The target was a DUF2922 domain-containing protein from Acidaminococcus, or possibly a single domain of it. Its binding site combined one face of a helix, short stretches of strand and the neighbouring loops.

Target sequence: MYNKNHNLDIMFKDGYKNSRTVRIPCPKETLTAEAVTAAAQEIINLGTLLTDKNYPLVSMTSAKVKLVTDILDK

The starting binder was a 122-residue nanobody: QVQLQESGGGLVQAGDSLRLSCTTSGSTSSIFEVGWFRQAPGEEREFGASINSNGVTNYADSVKGRFTISRDNAKNTVYLQMNSLKAEDTAVYYCAAVVRRYGSIFDVDTYWGQGTQVTVSS

Folding the sequences together gives this model.
Amino acid sequence: MYNKNHNLDIMFKDGYKNSRTVRIPCPKETLTAEAVTAAAQEIINLGTLLTDKNYPLVSMTSAKVKLVTDILDK
Amino acid sequence: QVQLQESGGGLVQAGDSLRLSCTTSGSTSSIFEVGWFRQAPGEEREFGASINSNGVTNYADSVKGRFTISRDNAKNTVYLQMNSLKAEDTAVYYCAAVVRRYGSIFDVDTYWGQGTQVTVSS
């Protein structure tokens, strides 16, 4: 099952005082801290995502599930 | 704690090559990533290249294709091979180590070396 109207926002840091948030839409309803940590570890290990300063991601500082509502969509 | 020492800097002419070394000591098994940065006078410190514990490398666009980062774990040393050097590569080059505490992706510290000067004359 997935949370269709929600996003998972994972905030990463590059170890040099910059951050990047990766947004994952429609997260699983039973998402656990362990599953999010494993996904974040994979993103970090791939090493392909960078901050705006072009530094590789090295840590995760938060992960939040946020409701997404289009105010113009009735 | 982790200590870093850069070496291999010097004065060279445009088109030359140099190899920098970053030797790490202390709690080196905790190092997740080693990066090379550079800082020209009056400018902010700029990312150059990095290599992580899985061997994944990243390069700034300004050095991609000319610089190569590599690692010798037996010597606790990370190298930056700099080819086709240009005057704009003139800077103090720093290595930095990102260290994970408790094996966790939540807790990192970053340690810096003292820097080595690279000067490229035109």

Nothing was measured in a laboratory: the structures were predicted, and each effect was judged computationally from the interface. Numbering ran sequentially along each chain, not by an antibody scheme. Each step made one or two substitutions in the best design so far, called the template.

Carrying p.Arg100Leu in step 1, the binder was predicted to bind less well than the template. In CDR3, Arg100 had only grazed target Gln41, Ile44 and Val58, and the leucine variant could not be placed reliably. Such light contacts explained little, although leucine's shorter reach or lack of a side-chain hydrogen-bond donor may have mattered.

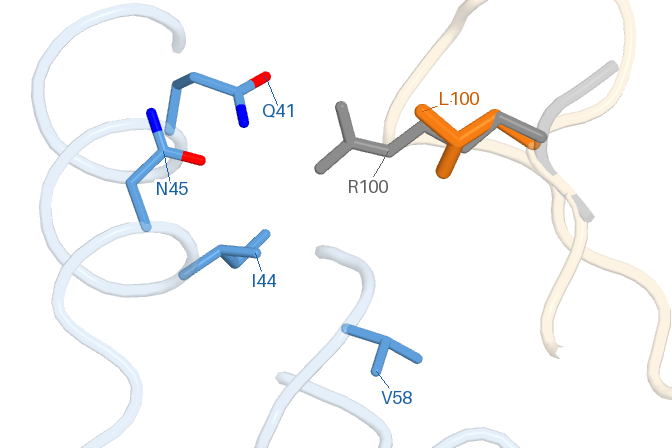
Binder p.Arg100Leu, with the old side chain in gray, the new one in orange, and target Gln41, Ile44, Asn45 and Val58 in blue. The close-ups each come from a single predicted structure, whose polar contacts are dashed; a bond that most other predictions lack is treated as absent in the text.

Step 2 concerned p.Val56Thr, and predicted binding held about level. In CDR2, Val56 had rested against target Gly47. Threonine, similar in shape but bearing a hydroxyl, kept that contact, touched target Leu46 and hydrogen-bonded to its backbone, while binder Asn52 bonded to the backbone of target Asn45. The additions brought no clear benefit, and the template stayed.

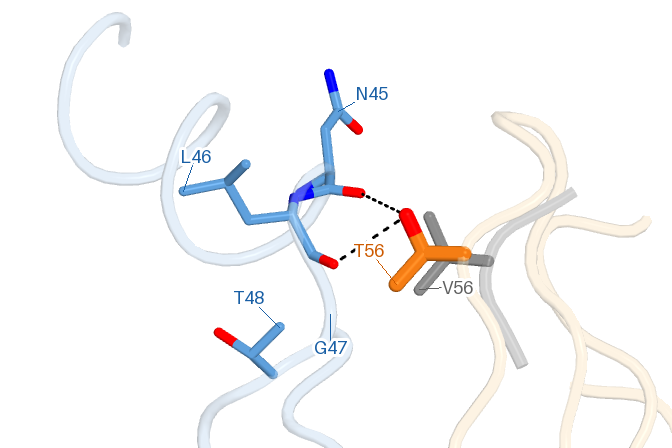
Binder p.Val56Thr beside target Asn45, Leu46, Gly47 and Thr48.

When introduced in step 3, p.Thr110Asp impaired modelled binding. Thr110 in CDR3 had done two jobs, hydrogen-bonding to the backbone of target Gly15 and packing against target Tyr16. The variant gave no dependable complex. Aspartate is charged and has neither threonine's hydroxyl nor its methyl group, so it probably suited neither job.

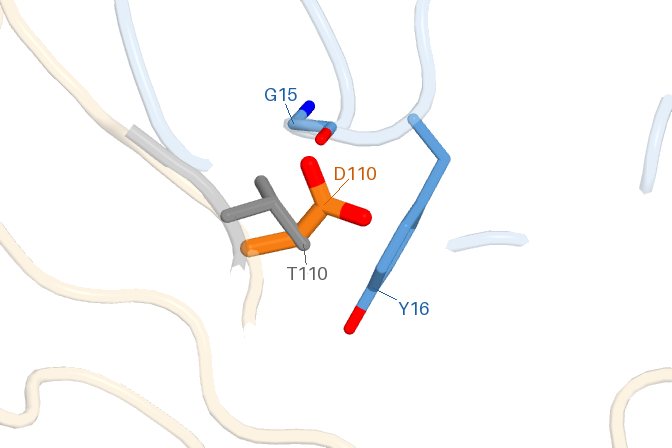
Binder p.Thr110Asp beside target Gly15 and Tyr16.

Against the target, the p.Thr110Leu form of step 4 was predicted to perform worse than the template. Its bound position was uncertain. Leucine could in principle have packed against target Tyr16, but could not replace threonine's hydrogen bond to target Gly15. Together with aspartate, it suggested a need for a small, neutral hydrogen-bond donor.

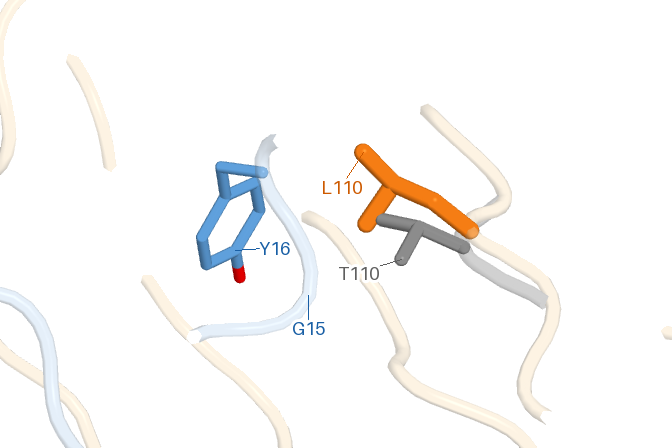
Binder p.Thr110Leu with target Gly15 and Tyr16.

Once the binder took on p.Phe106Met in step 5, its engagement was expected to be preserved. Both the old ring and the new flexible chain at this CDR3 position lay against target Met60. The contact apparently did not require an aromatic group, but without a gain the template kept phenylalanine.

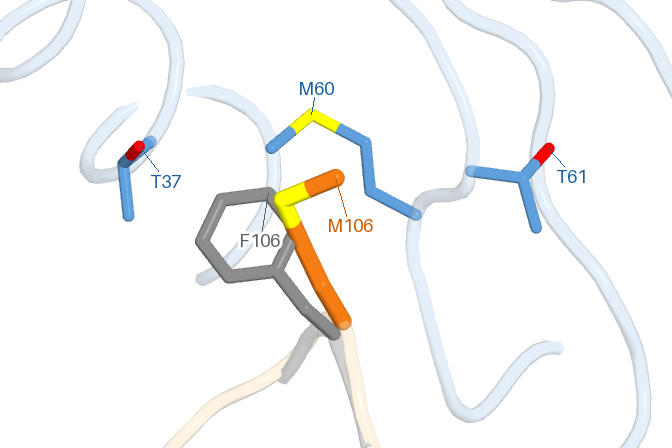
Binder p.Phe106Met near target Thr37, Met60 and Thr61.

Carrying p.Phe106Trp in step 6, the binder was essentially unchanged in predicted binding. The larger ring kept the contact with target Met60 and reached target Thr61. Elsewhere, binder Arg100 hydrogen-bonded to the backbone of target Val58, and binder Ile105 met target Gln41. Position 106 seemed tolerant of different large hydrophobic residues, and tryptophan was not adopted.

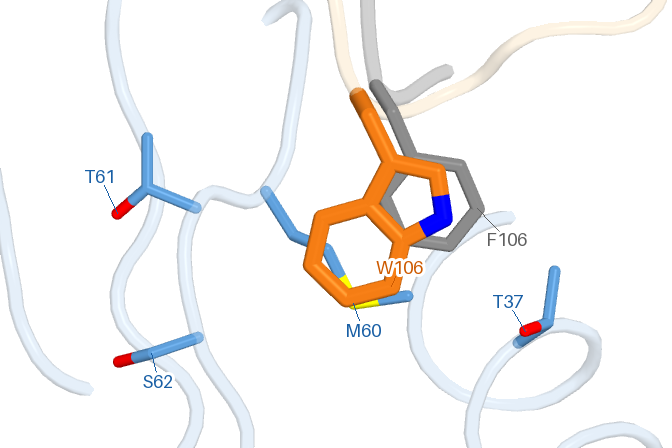
Binder p.Phe106Trp near target Thr37, Met60, Thr61 and Ser62.

Step 7 concerned p.Val108His, and predicted binding improved. In CDR3, valine had simply packed against target Val58 and Ser59. Histidine lay against target Gly15 and Val58 and hydrogen-bonded to target Ser59 and the Asp14 backbone, so its polar ring plausibly helped by bridging loop and strand. Other contacts shifted, including the loss of a bond from binder Asn58 to target Gly47. This design became the template.

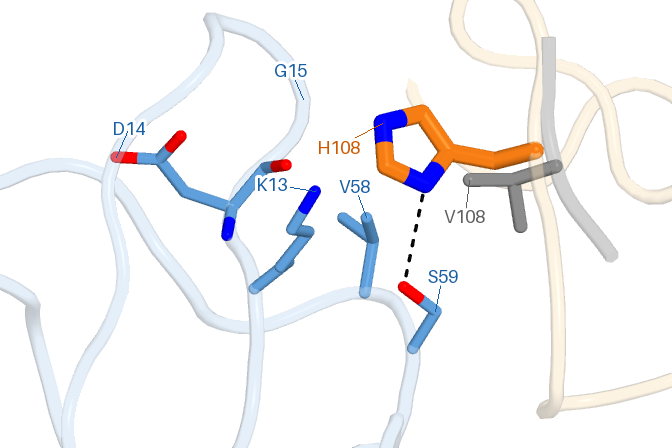
Binder p.Val108His among target Lys13, Asp14, Gly15, Val58 and Ser59.

When introduced in step 8, p.Gly35Ser + p.Asn54Gly improved modelled binding. In CDR1, serine turned glycine's faint contact with target Tyr16 into a hydrogen bond. In CDR2, glycine gave up asparagine's packing and hydrogen bonds with target Asn45, while binder Asn52 and Asn58 gained bonds to the target backbone at Asn45 and Gly47, respectively. Neither substitution could be credited alone, and both entered the template.

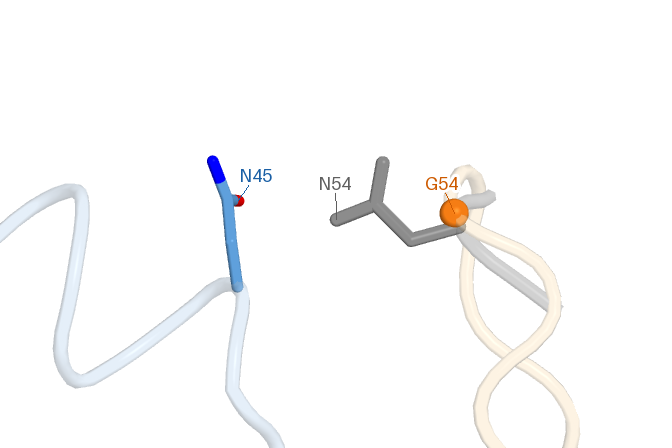
Binder p.Asn54Gly beside target Asn45.

Against the target, the p.Ser50His + p.Thr110Lys form of step 9 was predicted to perform far worse than the template. Ser50 in CDR2 had only brushed target Pro56, whereas Thr110 had engaged target Gly15 and Tyr16. No reliable arrangement emerged. A long, charged lysine being unsuitable fitted the earlier results at 110, but the bulkier histidine could also have contributed.

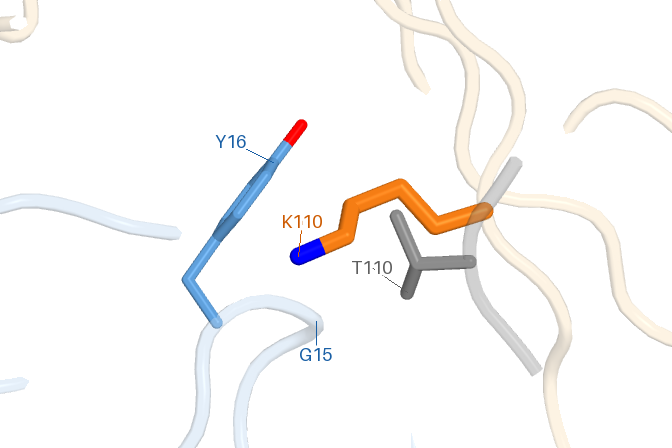
Binder p.Thr110Lys beside target Gly15 and Tyr16.

Once the binder took on p.Gly54Arg in step 10, its engagement was expected to stay about the same. Glycine had made no consistent contact, while arginine leaned on target Asn45. That such different residues fared alike suggested that this CDR2 position contributed little, and glycine remained.

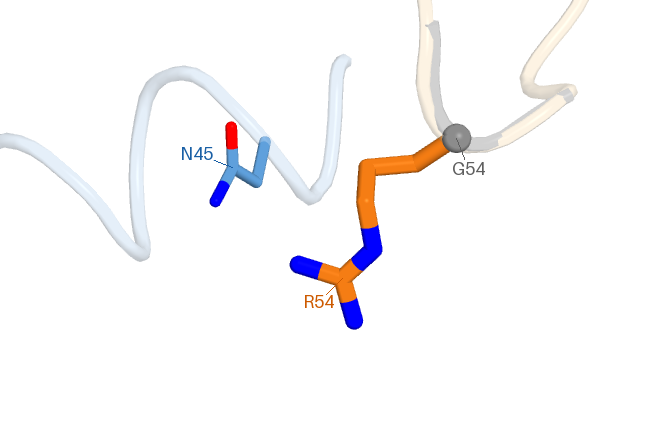
Binder p.Gly54Arg next to target Asn45.

Carrying p.Ala96Val + p.Ile105Gln in step 11, the binder fell below the template in predicted binding. Both lay in CDR3, where valine touched target Tyr16 as alanine had. Glutamine kept isoleucine's contacts with target Gln41 and Met60, including the main-chain hydrogen bond to Met60, but traded packing against target Thr37 for a bond to its backbone. Crowding at 96 or polarity at 105 may have been responsible.

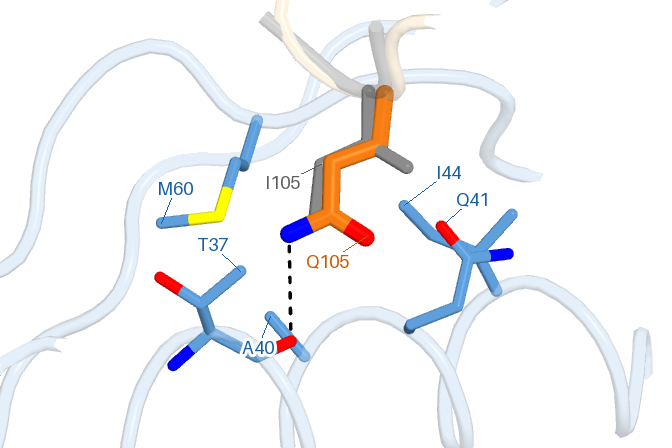
Binder p.Ile105Gln among target Thr37, Ala40, Gln41, Ile44 and Met60.

Step 12 concerned p.Val98Ser, and predicted binding worsened sharply. Val98 in CDR3 had sat against target Val58, and the serine variant had no trustworthy placement. Because this substitution came alone, it pointed to an important hydrophobic contact that a smaller, polar side chain could not supply.

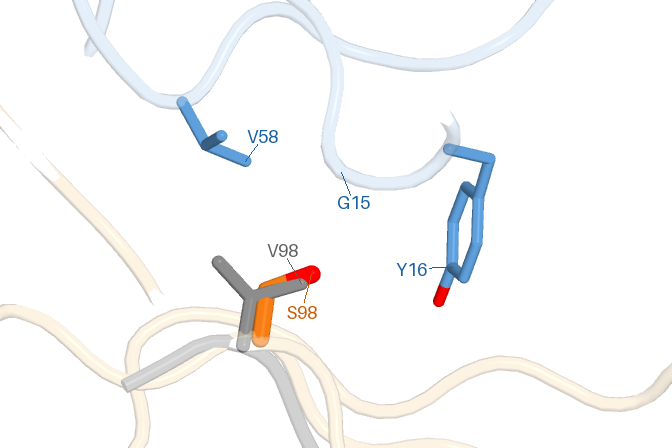
Binder p.Val98Ser near target Gly15, Tyr16 and Val58.

When introduced in step 13, p.Ser35Arg + p.Ile105Ala severely impaired modelled binding. Binder Ser35 had hydrogen-bonded to target Tyr16, and Ile105 had covered target Thr37, Gln41 and Met60. The new contacts could not be established. Arginine may have been too large for its place, alanine too small to cover the helix and strand, or both.

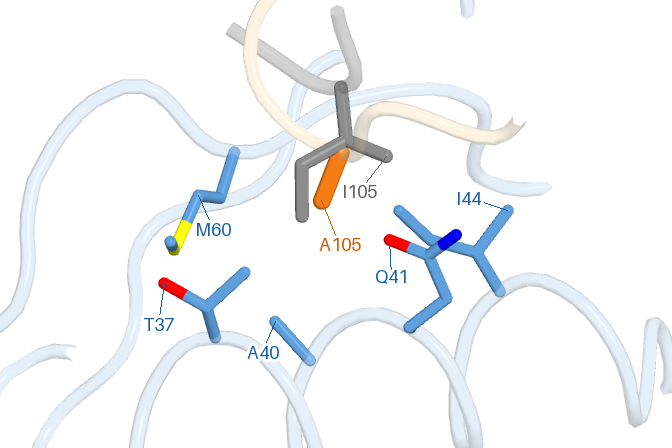
Binder p.Ile105Ala among target Thr37, Ala40, Gln41, Ile44 and Met60.

Against the target, the p.Ser50Thr + p.Asn58Asp form of step 14 was predicted to fare far worse than the template. Both original CDR2 residues had touched target Pro56, serine only lightly, and asparagine had bonded to the backbone of target Gly47. The variant's docking was unresolved. Exchanging an amide for a negative charge was one plausible cause, and threonine's added methyl group another.

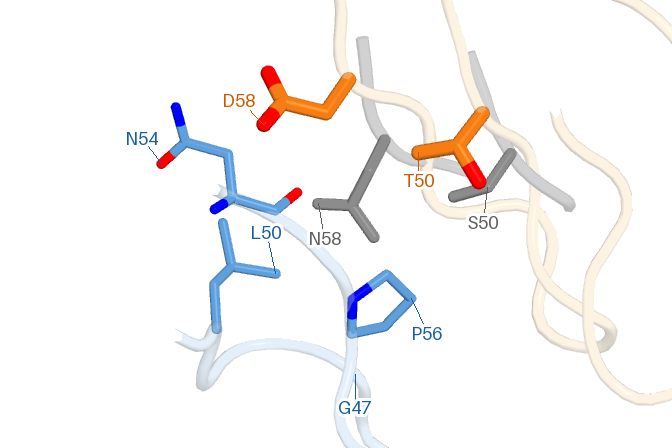
Binder p.Ser50Thr + p.Asn58Asp near target Gly47, Leu50, Asn54 and Pro56.

Once the binder took on p.Arg100Trp in step 15, its engagement was expected to be enhanced. Arginine had by then formed a hydrogen bond to the backbone of target Val58, and tryptophan kept it, which a leucine side chain could not do. Binder Ile105 gained packing against target Ala40 and Ile44, and binder His108 against target Ser59. The more rigid donor may have helped to seat CDR3, and it joined the template.

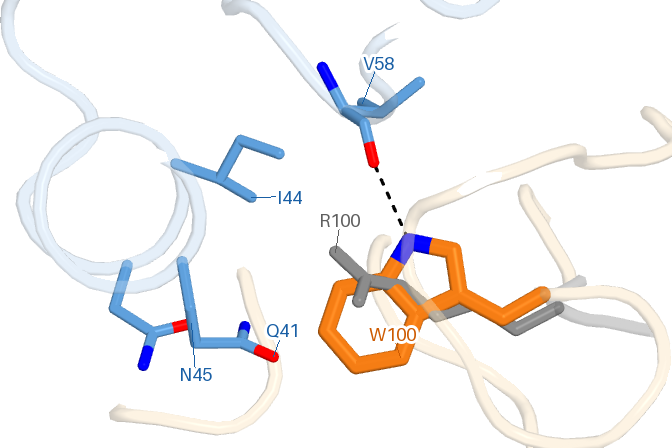
Binder p.Arg100Trp near target Gln41, Ile44, Asn45 and Val58.

Carrying p.Ser35Gly + p.Asn58Asp in step 16, the binder was greatly impaired in predicted binding. Glycine removed the hydroxyl that had bonded to target Tyr16, while binder Asn58 had only skimmed target Leu50, Asn54 and Pro56 in this template. The complex could not be modelled with confidence. Aspartate at 58 had now appeared in two large losses, though never alone.

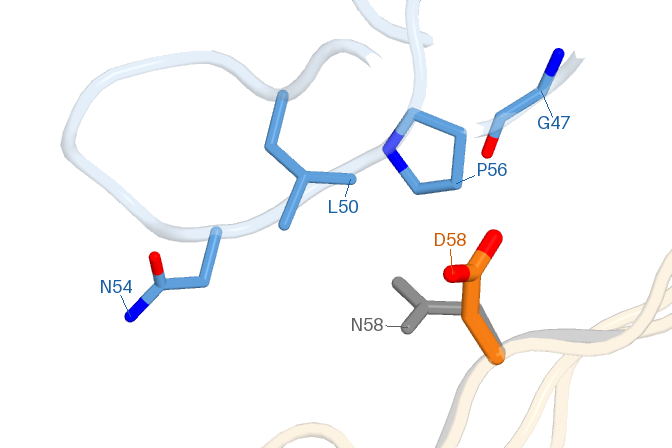
Binder p.Asn58Asp near target Gly47, Leu50, Asn54 and Pro56.

Step 17 concerned p.Ser35Trp, and predicted binding worsened greatly. Tryptophan exchanged serine's hydrogen bond to target Tyr16 for packing against target Gly15, Tyr55 and Pro56. Binder Glu33 and Phe47 also gained contact with target Pro56, but binder Ala96 and Thr110 lost theirs with Tyr16. The bulky ring seemed to disrupt the fit around that tyrosine, at a cost the new contacts did not repay.

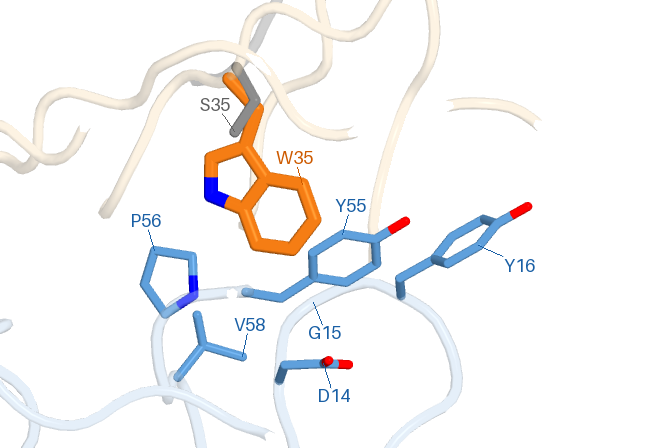
Binder p.Ser35Trp among target Asp14, Gly15, Tyr16, Tyr55, Pro56 and Val58.

When introduced in step 18, p.Ser35Gly + p.His108Pro strongly impaired modelled binding. Glycine lost the bond to target Tyr16. Proline still touched target Ser59, but lacked histidine's hydrogen bonds and its packing against target Lys13, Gly15 and Val58. New contacts from binder Phe32 and Trp100 to the target helix did not compensate. The missing hydrogen bonds were a likely cause, though the two substitutions could not be separated.

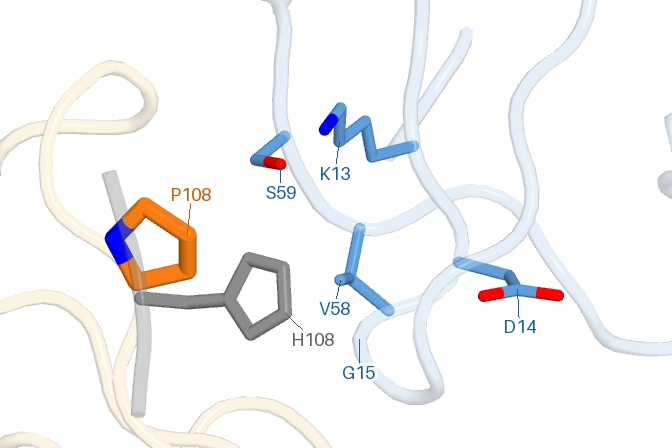
Binder p.His108Pro among target Lys13, Asp14, Gly15, Val58 and Ser59.

The best design was the template from step 15, carrying p.Gly35Ser + p.Asn54Gly + p.Arg100Trp + p.Val108His. It was predicted to bind far better than the starting nanobody, although its interface was modelled with only moderate confidence.

Final sequence: QVQLQESGGGLVQAGDSLRLSCTTSGSTSSIFEVSWFRQAPGEEREFGASINSGGVTNYADSVKGRFTISRDNAKNTVYLQMNSLKAEDTAVYYCAAVVWRYGSIFDHDTYWGQGTQVTVSS

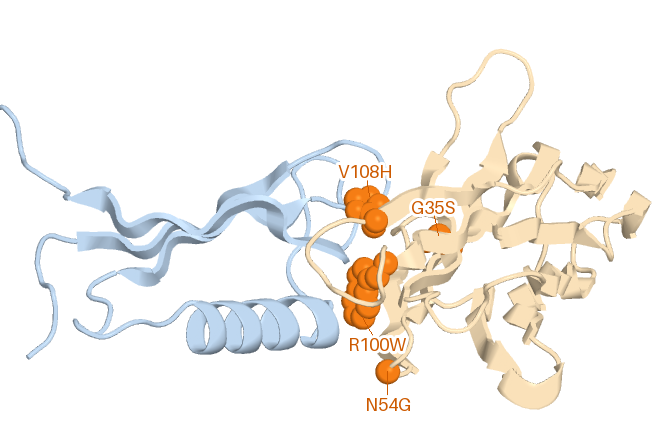
The whole final complex, with the target in pale blue, the binder in pale orange and the side chains that differ from the start as orange spheres.

Taken together, the predictions favored a close fit around target Tyr16. The binder surrounded it with small Ala96, the framework aromatics Phe37 and Trp112, and two small hydroxyl-bearing residues: Ser35, which bonded to the tyrosine, and Thr110, which bonded to the adjacent backbone.

Along target Val58 to Met60 and the nearby helix, they favored hydrophobic packing from binder Val98 and probably Ile105, accompanied by Phe32. The clearest single gains came from rings able to form hydrogen bonds, binder Trp100 and His108, each of which reached the target backbone. Binder position 106 accepted phenylalanine, methionine or tryptophan, and position 54 accepted glycine or arginine.

The predictions argued against bulk at binder position 35, a small polar residue at 98, leucine at 100, and a charged or purely hydrophobic residue at 110. Aspartate at 58, glutamine or alanine at 105 and proline at 108 also looked best avoided, although that evidence came only from paired substitutions.